Scientist: How does the starting design sit on its target, an anti-sigma regulatory factor from Mycolicibacterium madagascariense?

The target sequence is MVLNSFPSSGDWAKTGRADPSTVTYFRELMALWLAEAVLTDPQQHADIVLATDEALANCADHAYRGTAPGTMTLAVSHDAALARVTVCVFDHGSWLDPGPDDPRRGRGISLMRALSDHCTIEGGPRGTTVCLHFERCPATADRFRVSVDA

The starting 92-residue minibinder is MSEEEALRLFLSKMKEYIRELLGIEELKVYKEGDDIVVNIEKEVDPREIFIEIAKIVGDIVDENPDDMLALLEKLDAIRIYFKGRSIRIGPI

Backbone model:
């Protein structure tokens, strides 16, 4: 039994092993936080969760191939003023290291680009950083009017 | 390693990596209760510093995963102060 007590405020991060159980856990944290903190319709909610899940799964499935799982970090930022959610996933492996001729290498990237409003992926010898931006994601609380008569 | 050794290593690495990131010499990193406090004597973009600190924590954990993950389970958050503003990253 896991009850989500993750903060409902804007910015949070979590580090764990790059393995399937941690992918599931981080996706659940993301989905629960999103449902509480961000006003999304069901399609937006699904898109953000799926794109996040894809980024995490790439770490677990590909970043540390042939070795024990390394670590990954999920960092989530919500700019309520811009109504923007930013999701970054960092690893220290090499899932972008395989040659460019693997057709499956591009499938996860294409999905993340299709589901997000902007996607950056930076790879290097010290790991990979994926950042996904989602626009039109206002906070669940109504924007407060400066003056109220009530 | 012991919990105390893990904490000292974590604090030392945080200090080293943040100093390198920001190009500064003066930086205070210490434990206060169950929080890690980072005091930066420089104006920084709160959103950029959040992302960079999260990445630094991930780097430190990756260098010593078992000890650092066990340490993080006993911490609540990282509080970052920079020129009269602050952010909180947590739980971590």
């Amino acid at each position: 039994m896991v009850l989500n007590s993750f903060p409902s405020s804007g910015d949070w991060a979590k580090t764990g092993r790059a393995d399937p159980s941690t992918v599931t856990y981080f996706r659940e944290l993301m989905a629960l936080w999103l449902a509480e903190a961000v006003l999304t319709d069901p399609q937006q909610h699904a898109d953000i969760v799926l794109a996040t899940d894809e980024a995490l799964a790439n770490c677990a499935d590909h970043a540390y191939r042939g070795t024990a799982p390394g670590t990954m970090t999920l960092a989530v930022s919500h700019d309520a003023a811009l109504a923007r959610v930013t999701v970054c996933v960092f690893d220290h492996g090499s899932w972008l290291d395989p040659g460019p001729d693997d057709p499956r290498r591009g499938r996860g990237i294409s999905l993340m680009r299709a589901l997000s409003d902007h996607c950056t992926i930076e790879g290097g010898p010290r790991g990979t950083t994926v950042c996904l931006h989602f626009e039109r994601c206002p906070a669940t609380a109504d924007r407060f009017r400066v003056s109220v008569d009530a | 390693m012991s919990e105390e050794e893990a904490l000292r290593l974590f604090l030392s690495k945080m200090k080293e990596y943040i100093r390198e990131l920001l190009g500064i010499e003066e930086l205070k990193v210490y434990k206060e209760g169950d929080d890690i406090v980072v005091n930066i004597e420089k104006e920084v973009d709160p959103r950029e510093i959040f992302i960079e600190i999260a990445k630094i924590v991930g780097d430190i954990v990756d260098e010593n995963p078992d000890d650092m993950l066990a340490l993080l389970e006993k911490l609540d958050a990282i509080r970052i102060y920079f020129k009269g503003r602050s952010i909180r990253i947590g739980p971590i």

Colleague: Its second helix lies across the target's strands. The binder's Phe50 rests on target residues 11 to 13 and 75 to 77, while its Ile51 and Lys55 meet the target's Phe90. At either end, binder Arg47 forms salt bridges with target Asp11 and Asp79, and binder Asp66 with target Arg17. All structures and outcomes here are predictions, and real binding may differ.

Scientist: What does the binder substitution Ala54 to Leu do?

Colleague: The mutant ranks lower. Alanine only grazes the target, whereas leucine presses against its Ala13 and Phe90. However, binder Arg47 loses its links to target Asp11, Ser77 and Asp79, which may outweigh the added packing.

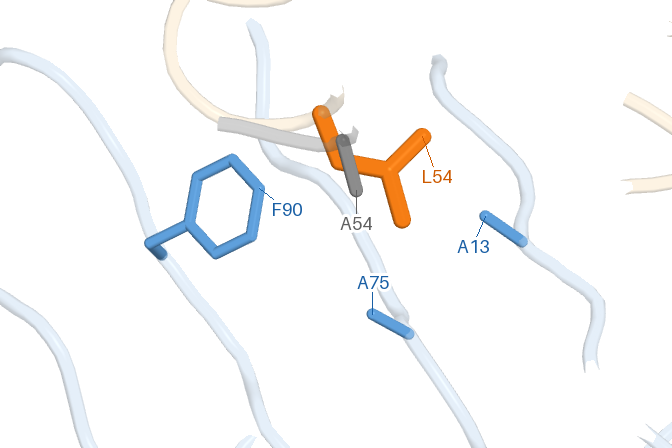
Ala54 to Leu near target Ala13, Ala75 and Phe90, with the old side chain gray, the new one orange and target residues blue. Dashes in these pictures mark polar contacts in a single prediction; a bond that most other predictions lack is treated as absent in the text.

Scientist: And Arg47 to Pro, Ala54 to Tyr and Ile92 to Val together?

Colleague: Predicted binding is much weaker, with no reliable placement of the binder. Proline cannot form arginine's salt bridges, and tyrosine may crowd the helix face, but neither effect is isolated.

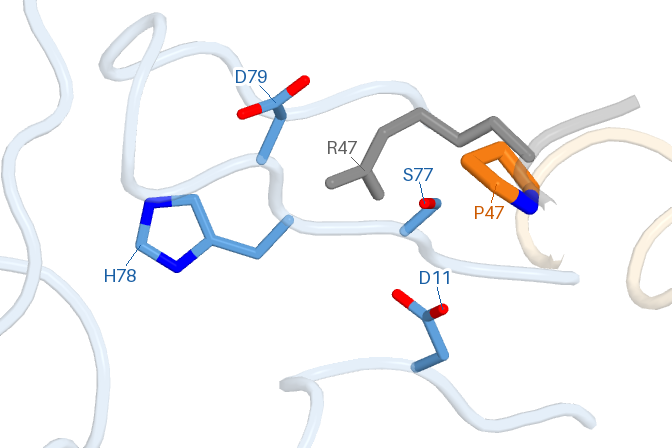
Arg47 to Pro near target Asp11, Ser77 and Asp79.

Scientist: What about Ile89 to Asp?

Colleague: It ranks about level. The isoleucine, on the binder's fourth strand, only brushes target Ala13, and aspartate finds no lasting partner. The binder shifts, but this side chain apparently contributes little.

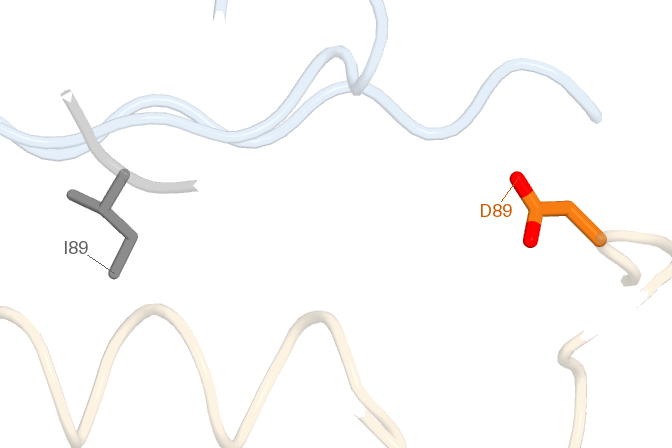
Ile89 to Asp, with the old binder laid onto the new pose and no target residue close enough to draw.

Scientist: How do Phe50 to Arg, Pro65 to Gln and Pro91 to Gly fare?

Colleague: They underperform badly in silico. Arg50 trades the ring's broad footprint for a salt bridge with target Asp11, which binder Arg47 loses. Gln65 leaves target Arg17 for Pro69's backbone, and Gly91 gives up target Pro7. The lost aromatic packing is a plausible cause.

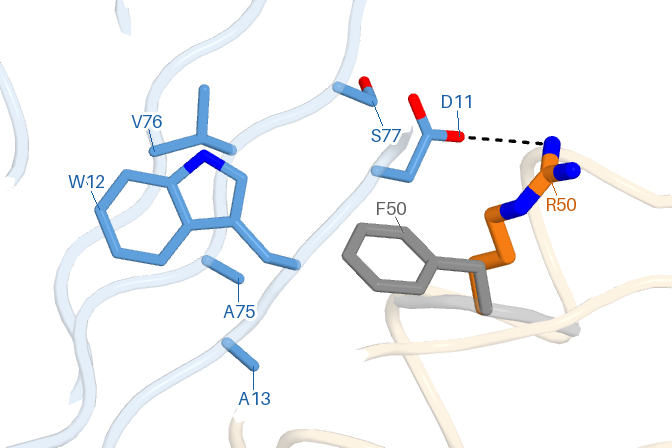
Phe50 to Arg among target Asp11, Trp12, Ala13 and Val76.

Scientist: Take Asp59 to His, Val61 to Leu and Ile92 to Gln.

Colleague: Predicted affinity falls sharply, and the docking becomes uncertain. Originally, Asp59 hydrogen-bonds to target His92 and Val61 nestles against target Thr15 and Thr71. Disturbing either could matter.

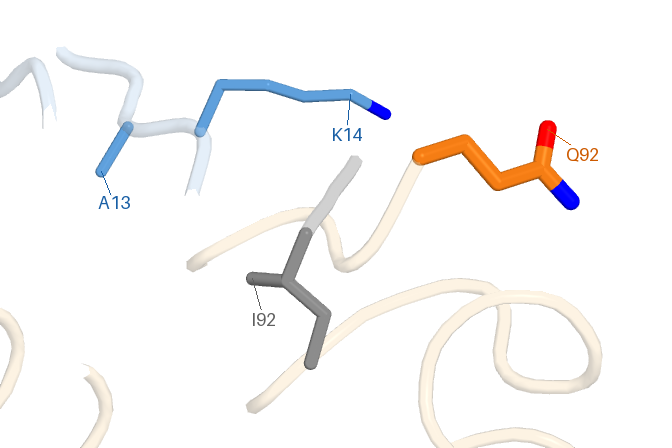
Ile92 to Gln near target Ala13 and Lys14, with the mutant laid onto the earlier pose.

Scientist: What happens with Arg47 to Leu, Ile51 to Ser and Asp66 to Ala?

Colleague: The mutant ranks far lower, without a dependable binding arrangement. It removes charged partners at both ends and a hydrophobic contact with target Phe90, so the loss may be cumulative.

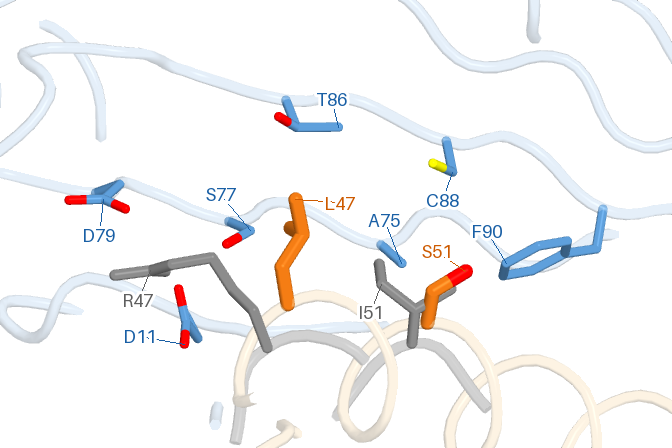
Arg47 to Leu and Ile51 to Ser near target Asp11, Asp79 and Phe90.

Scientist: And Ala54 to Met, Asp62 to Asn and Leu69 to Asp?

Colleague: These are predicted to destabilize the complex greatly. Met54 reaches target Ala13 and Thr73, while Asn62 keeps only part of the hydrogen bonding to target Thr71. Asp69 replaces packing against target Arg17 with a salt bridge, perhaps a poor exchange, and binder Val61 and Pro65 also lose contacts.

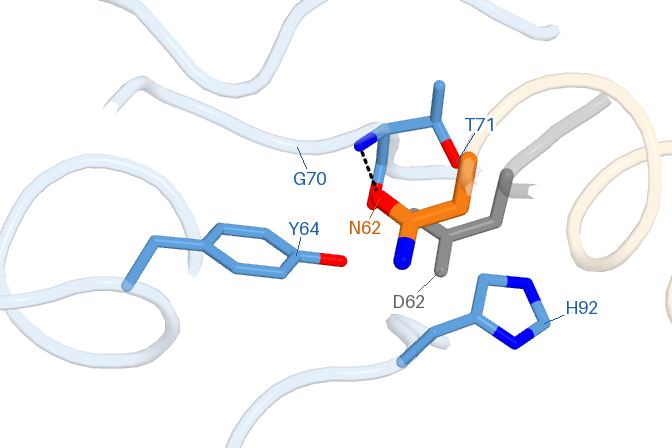
Asp62 to Asn beside target Thr71 and His92.

Scientist: What of Asp62 to Glu, Pro65 to Asp and Gly90 to Ser?

Colleague: Predicted binding is far weaker. Glu62 preserves the aspartate's contacts, and Ser90 adds a backbone bond to target Ala13. But the binder moves, Asp65 loses proline's hold on target Arg17 and Thr71, and binder Leu69 leaves Arg17. Loosening of the third helix may be responsible.

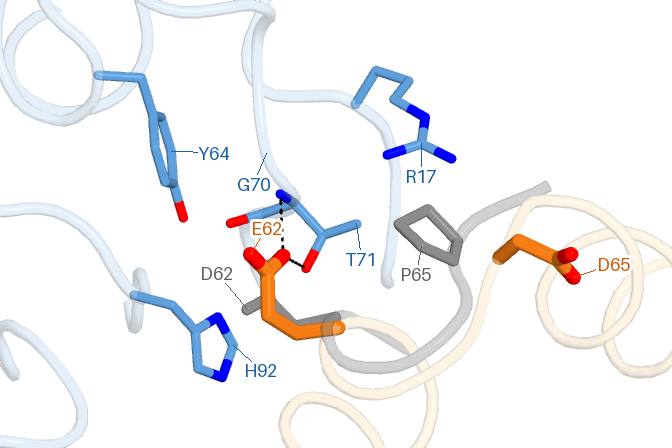
Asp62 to Glu and Pro65 to Asp near target Arg17, Thr71 and His92.

Scientist: How about Lys55 to Leu alone?

Colleague: Predicted affinity falls. Both side chains lie against target Phe90, so the contacts do not explain the drop.

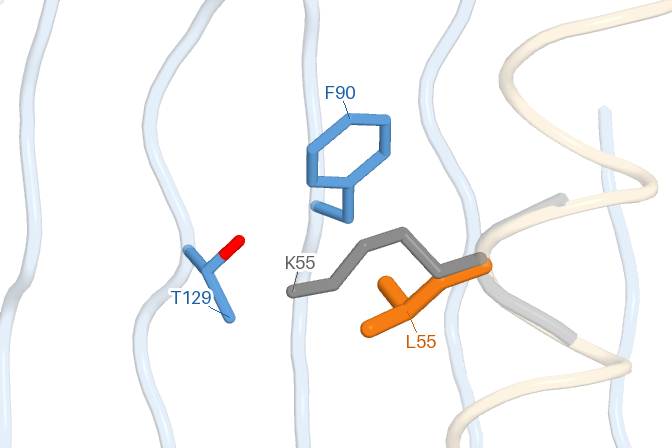
Lys55 to Leu beside target Phe90 and Thr129.

Scientist: And Asp62 to Ala alone?

Colleague: It ranks higher and becomes the best design so far. Alanine gives up the hydrogen bonds to target Thr71 but still touches His92. Possibly those bonds do not repay the cost of drawing a negative charge out of water.

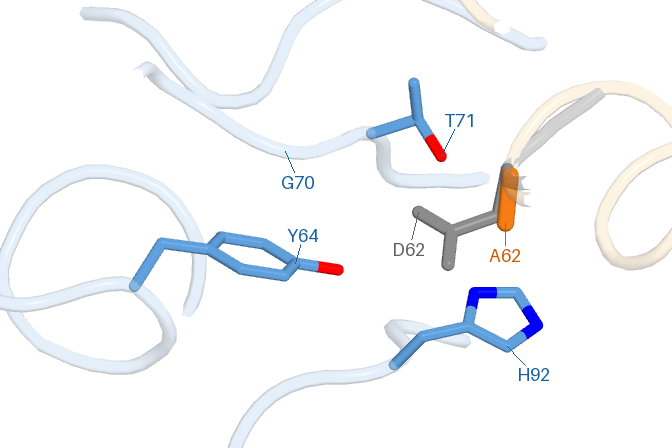
Asp62 to Ala beside target Thr71 and His92.

Scientist: With Ala62 carried forward, what does Leu69 to Val do?

Colleague: It underperforms by a wide margin in silico. Leucine here spans target Thr15, Gly16 and Arg17, while the shorter valine reaches only Arg17. Leucine's shape seems important for covering this strand.

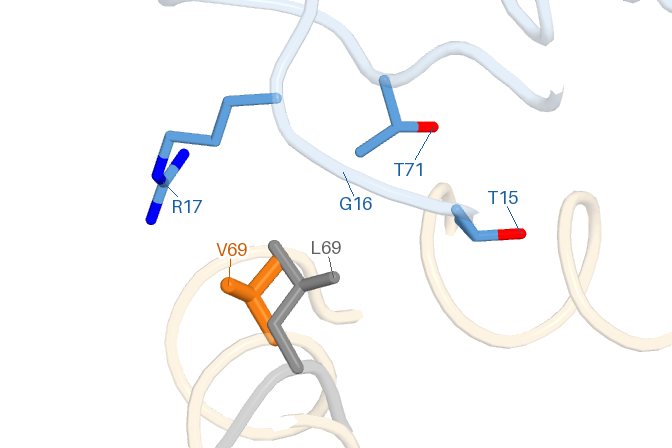
Leu69 to Val near target Thr15, Gly16 and Arg17.

Scientist: What about Arg47 to Gln, Ala54 to Glu and Lys55 to Tyr?

Colleague: Predicted affinity falls steeply, and no trustworthy pose emerges. Glutamine lacks the charge to pair with target Asp11, and glutamate may be unwelcome near target Phe90, though their effects cannot be separated from tyrosine's.

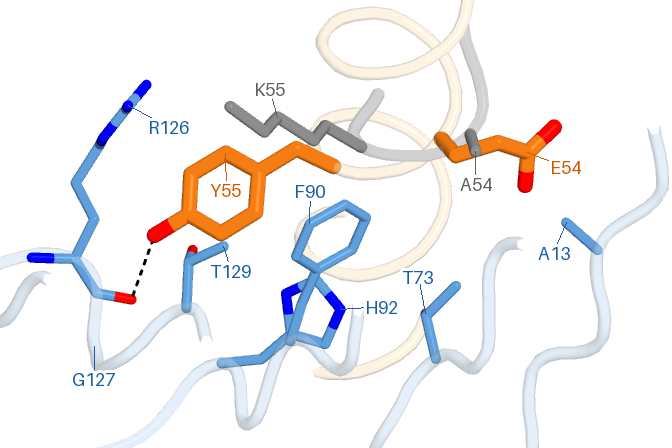
Lys55 to Tyr and Ala54 to Glu near target Ala13, Thr73 and Phe90.

Scientist: Consider Phe50 to Trp, Ile89 to Glu and Pro91 to Arg.

Colleague: This mutant is predicted to stabilize the complex, and all three substitutions join the best design so far. The binder resettles, with Trp50 covering target Asp11 through Ala13 and hydrogen-bonding to the backbones of Trp12 and Val76. Arg91, which has the backbone NH that proline lacks, pairs its main chain with target Asp11 and Ala13. Glu89 makes only glancing contact, while binder Arg88 gains a salt bridge to Asp11. No single substitution can take the credit.

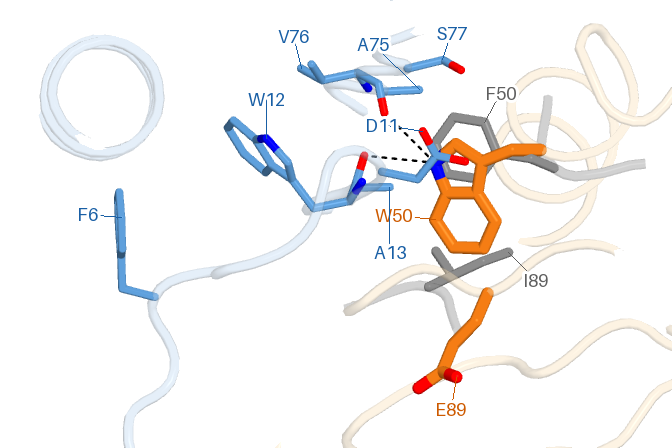
Phe50 to Trp and Ile89 to Glu near target Asp11, Trp12, Ala13 and Val76.

Scientist: From there, what about Ala62 to Val, Leu69 to Met and Glu89 to Leu?

Colleague: The mutant ranks much lower. Val62 still touches target His92, Met69 slides from target Thr15 to Gly16, and Leu89 meets target Trp12 and Ala13. In the altered pose, binder Trp50 loses those last two partners, which may be the main cost.

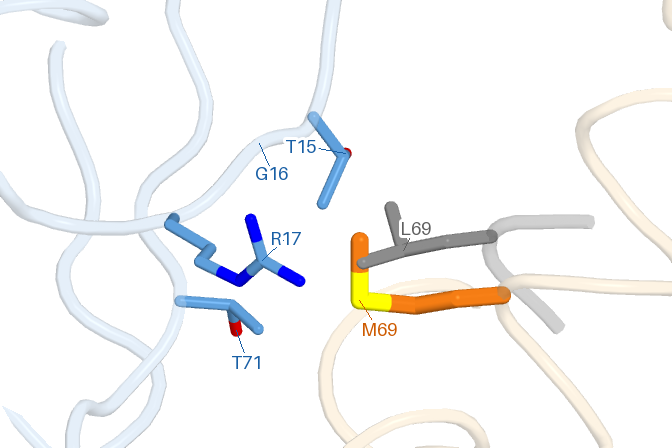
Leu69 to Met near target Thr15, Gly16 and Arg17.

Scientist: And Asp34 to Tyr, Ala54 to Met and Asp66 to Ala?

Colleague: Predicted binding is essentially unchanged. Position 34 has no stable target contact either way. Met54 adds packing with target Ala13 and Ala75, while Ala66 loses the salt bridge to target Arg17. These effects may cancel, or each may be small.

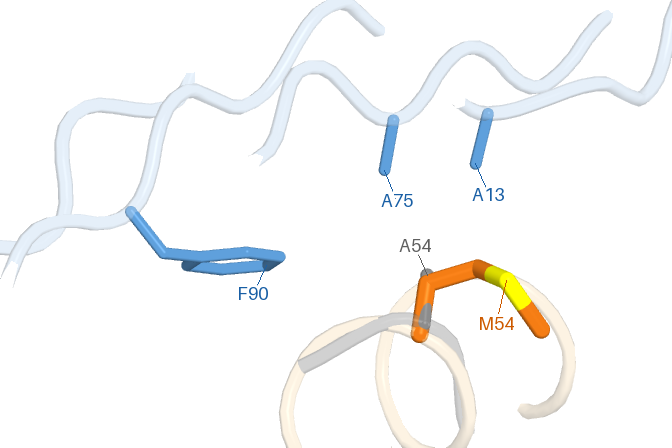
Ala54 to Met near target Ala13, Ala75 and Phe90.

Scientist: How do Ile51 to Val, Arg88 to Asn and Ile92 to Lys compare?

Colleague: They are predicted to destabilize the complex severely. The binder shifts, and Val51 keeps target Cys88 but loses Ala75 through Ser77. Asn88 gives up arginine's bonds to target Asp11, Ser77 and His78, and Lys92 loses the backbone bond to target Lys14. Several anchors apparently loosen together.

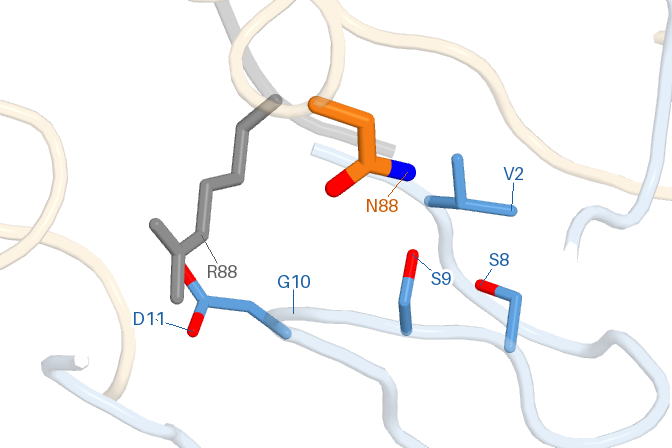
Arg88 to Asn near target Val2 and Asp11, with the old binder laid onto the new pose.

Scientist: What does Ala62 to Gln do?

Colleague: Predicted affinity holds about steady, so alanine stays. Glutamine keeps the contact with target His92 and restores hydrogen bonds to Thr71. This suggests that aspartate's drawback is its charge rather than those bonds.

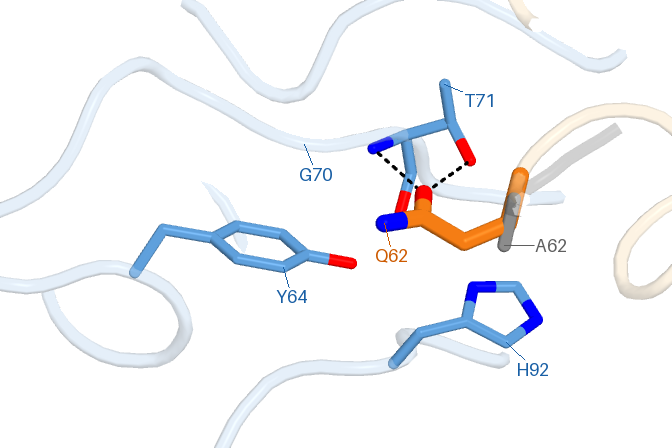
Ala62 to Gln beside target Thr71 and His92.

Scientist: Which design is best overall?

Colleague: The one combining Phe50 to Trp, Asp62 to Ala, Ile89 to Glu and Pro91 to Arg. It ranks far above the start, and its interface is confidently predicted.

Its sequence is MSEEEALRLFLSKMKEYIRELLGIEELKVYKEGDDIVVNIEKEVDPREIWIEIAKIVGDIVAENPDDMLALLEKLDAIRIYFKGRSIREGRI

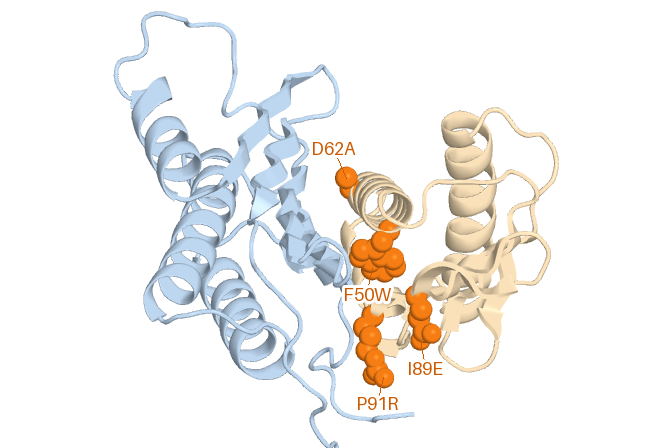
The whole final complex, with the target pale blue, the binder pale orange and side chains that differ from the start as orange spheres.

Scientist: So what does this target want from a binder?

Colleague: The predictions favor a large aromatic at binder position 50, with Trp in the best design, and hydrophobic Ile51 beside it on the target's sheet. They favor Leu69 against target Thr15, Lys55 over target Phe90, and uncharged Ala or Gln at 62. The best design also pairs Arg88 with target Asp11 and uses backbone bonds from positions 91 and 92, while retaining Arg47, Asp59, Val61 and Pro65, whose individual worth is unresolved.

On these predictions, avoid shortening Leu69, putting leucine at 54 or 55, or keeping aspartate at 62. Be wary too of trading hydrophobic packing at 50, 65 or 69 for charge, although that evidence comes only from combined substitutions.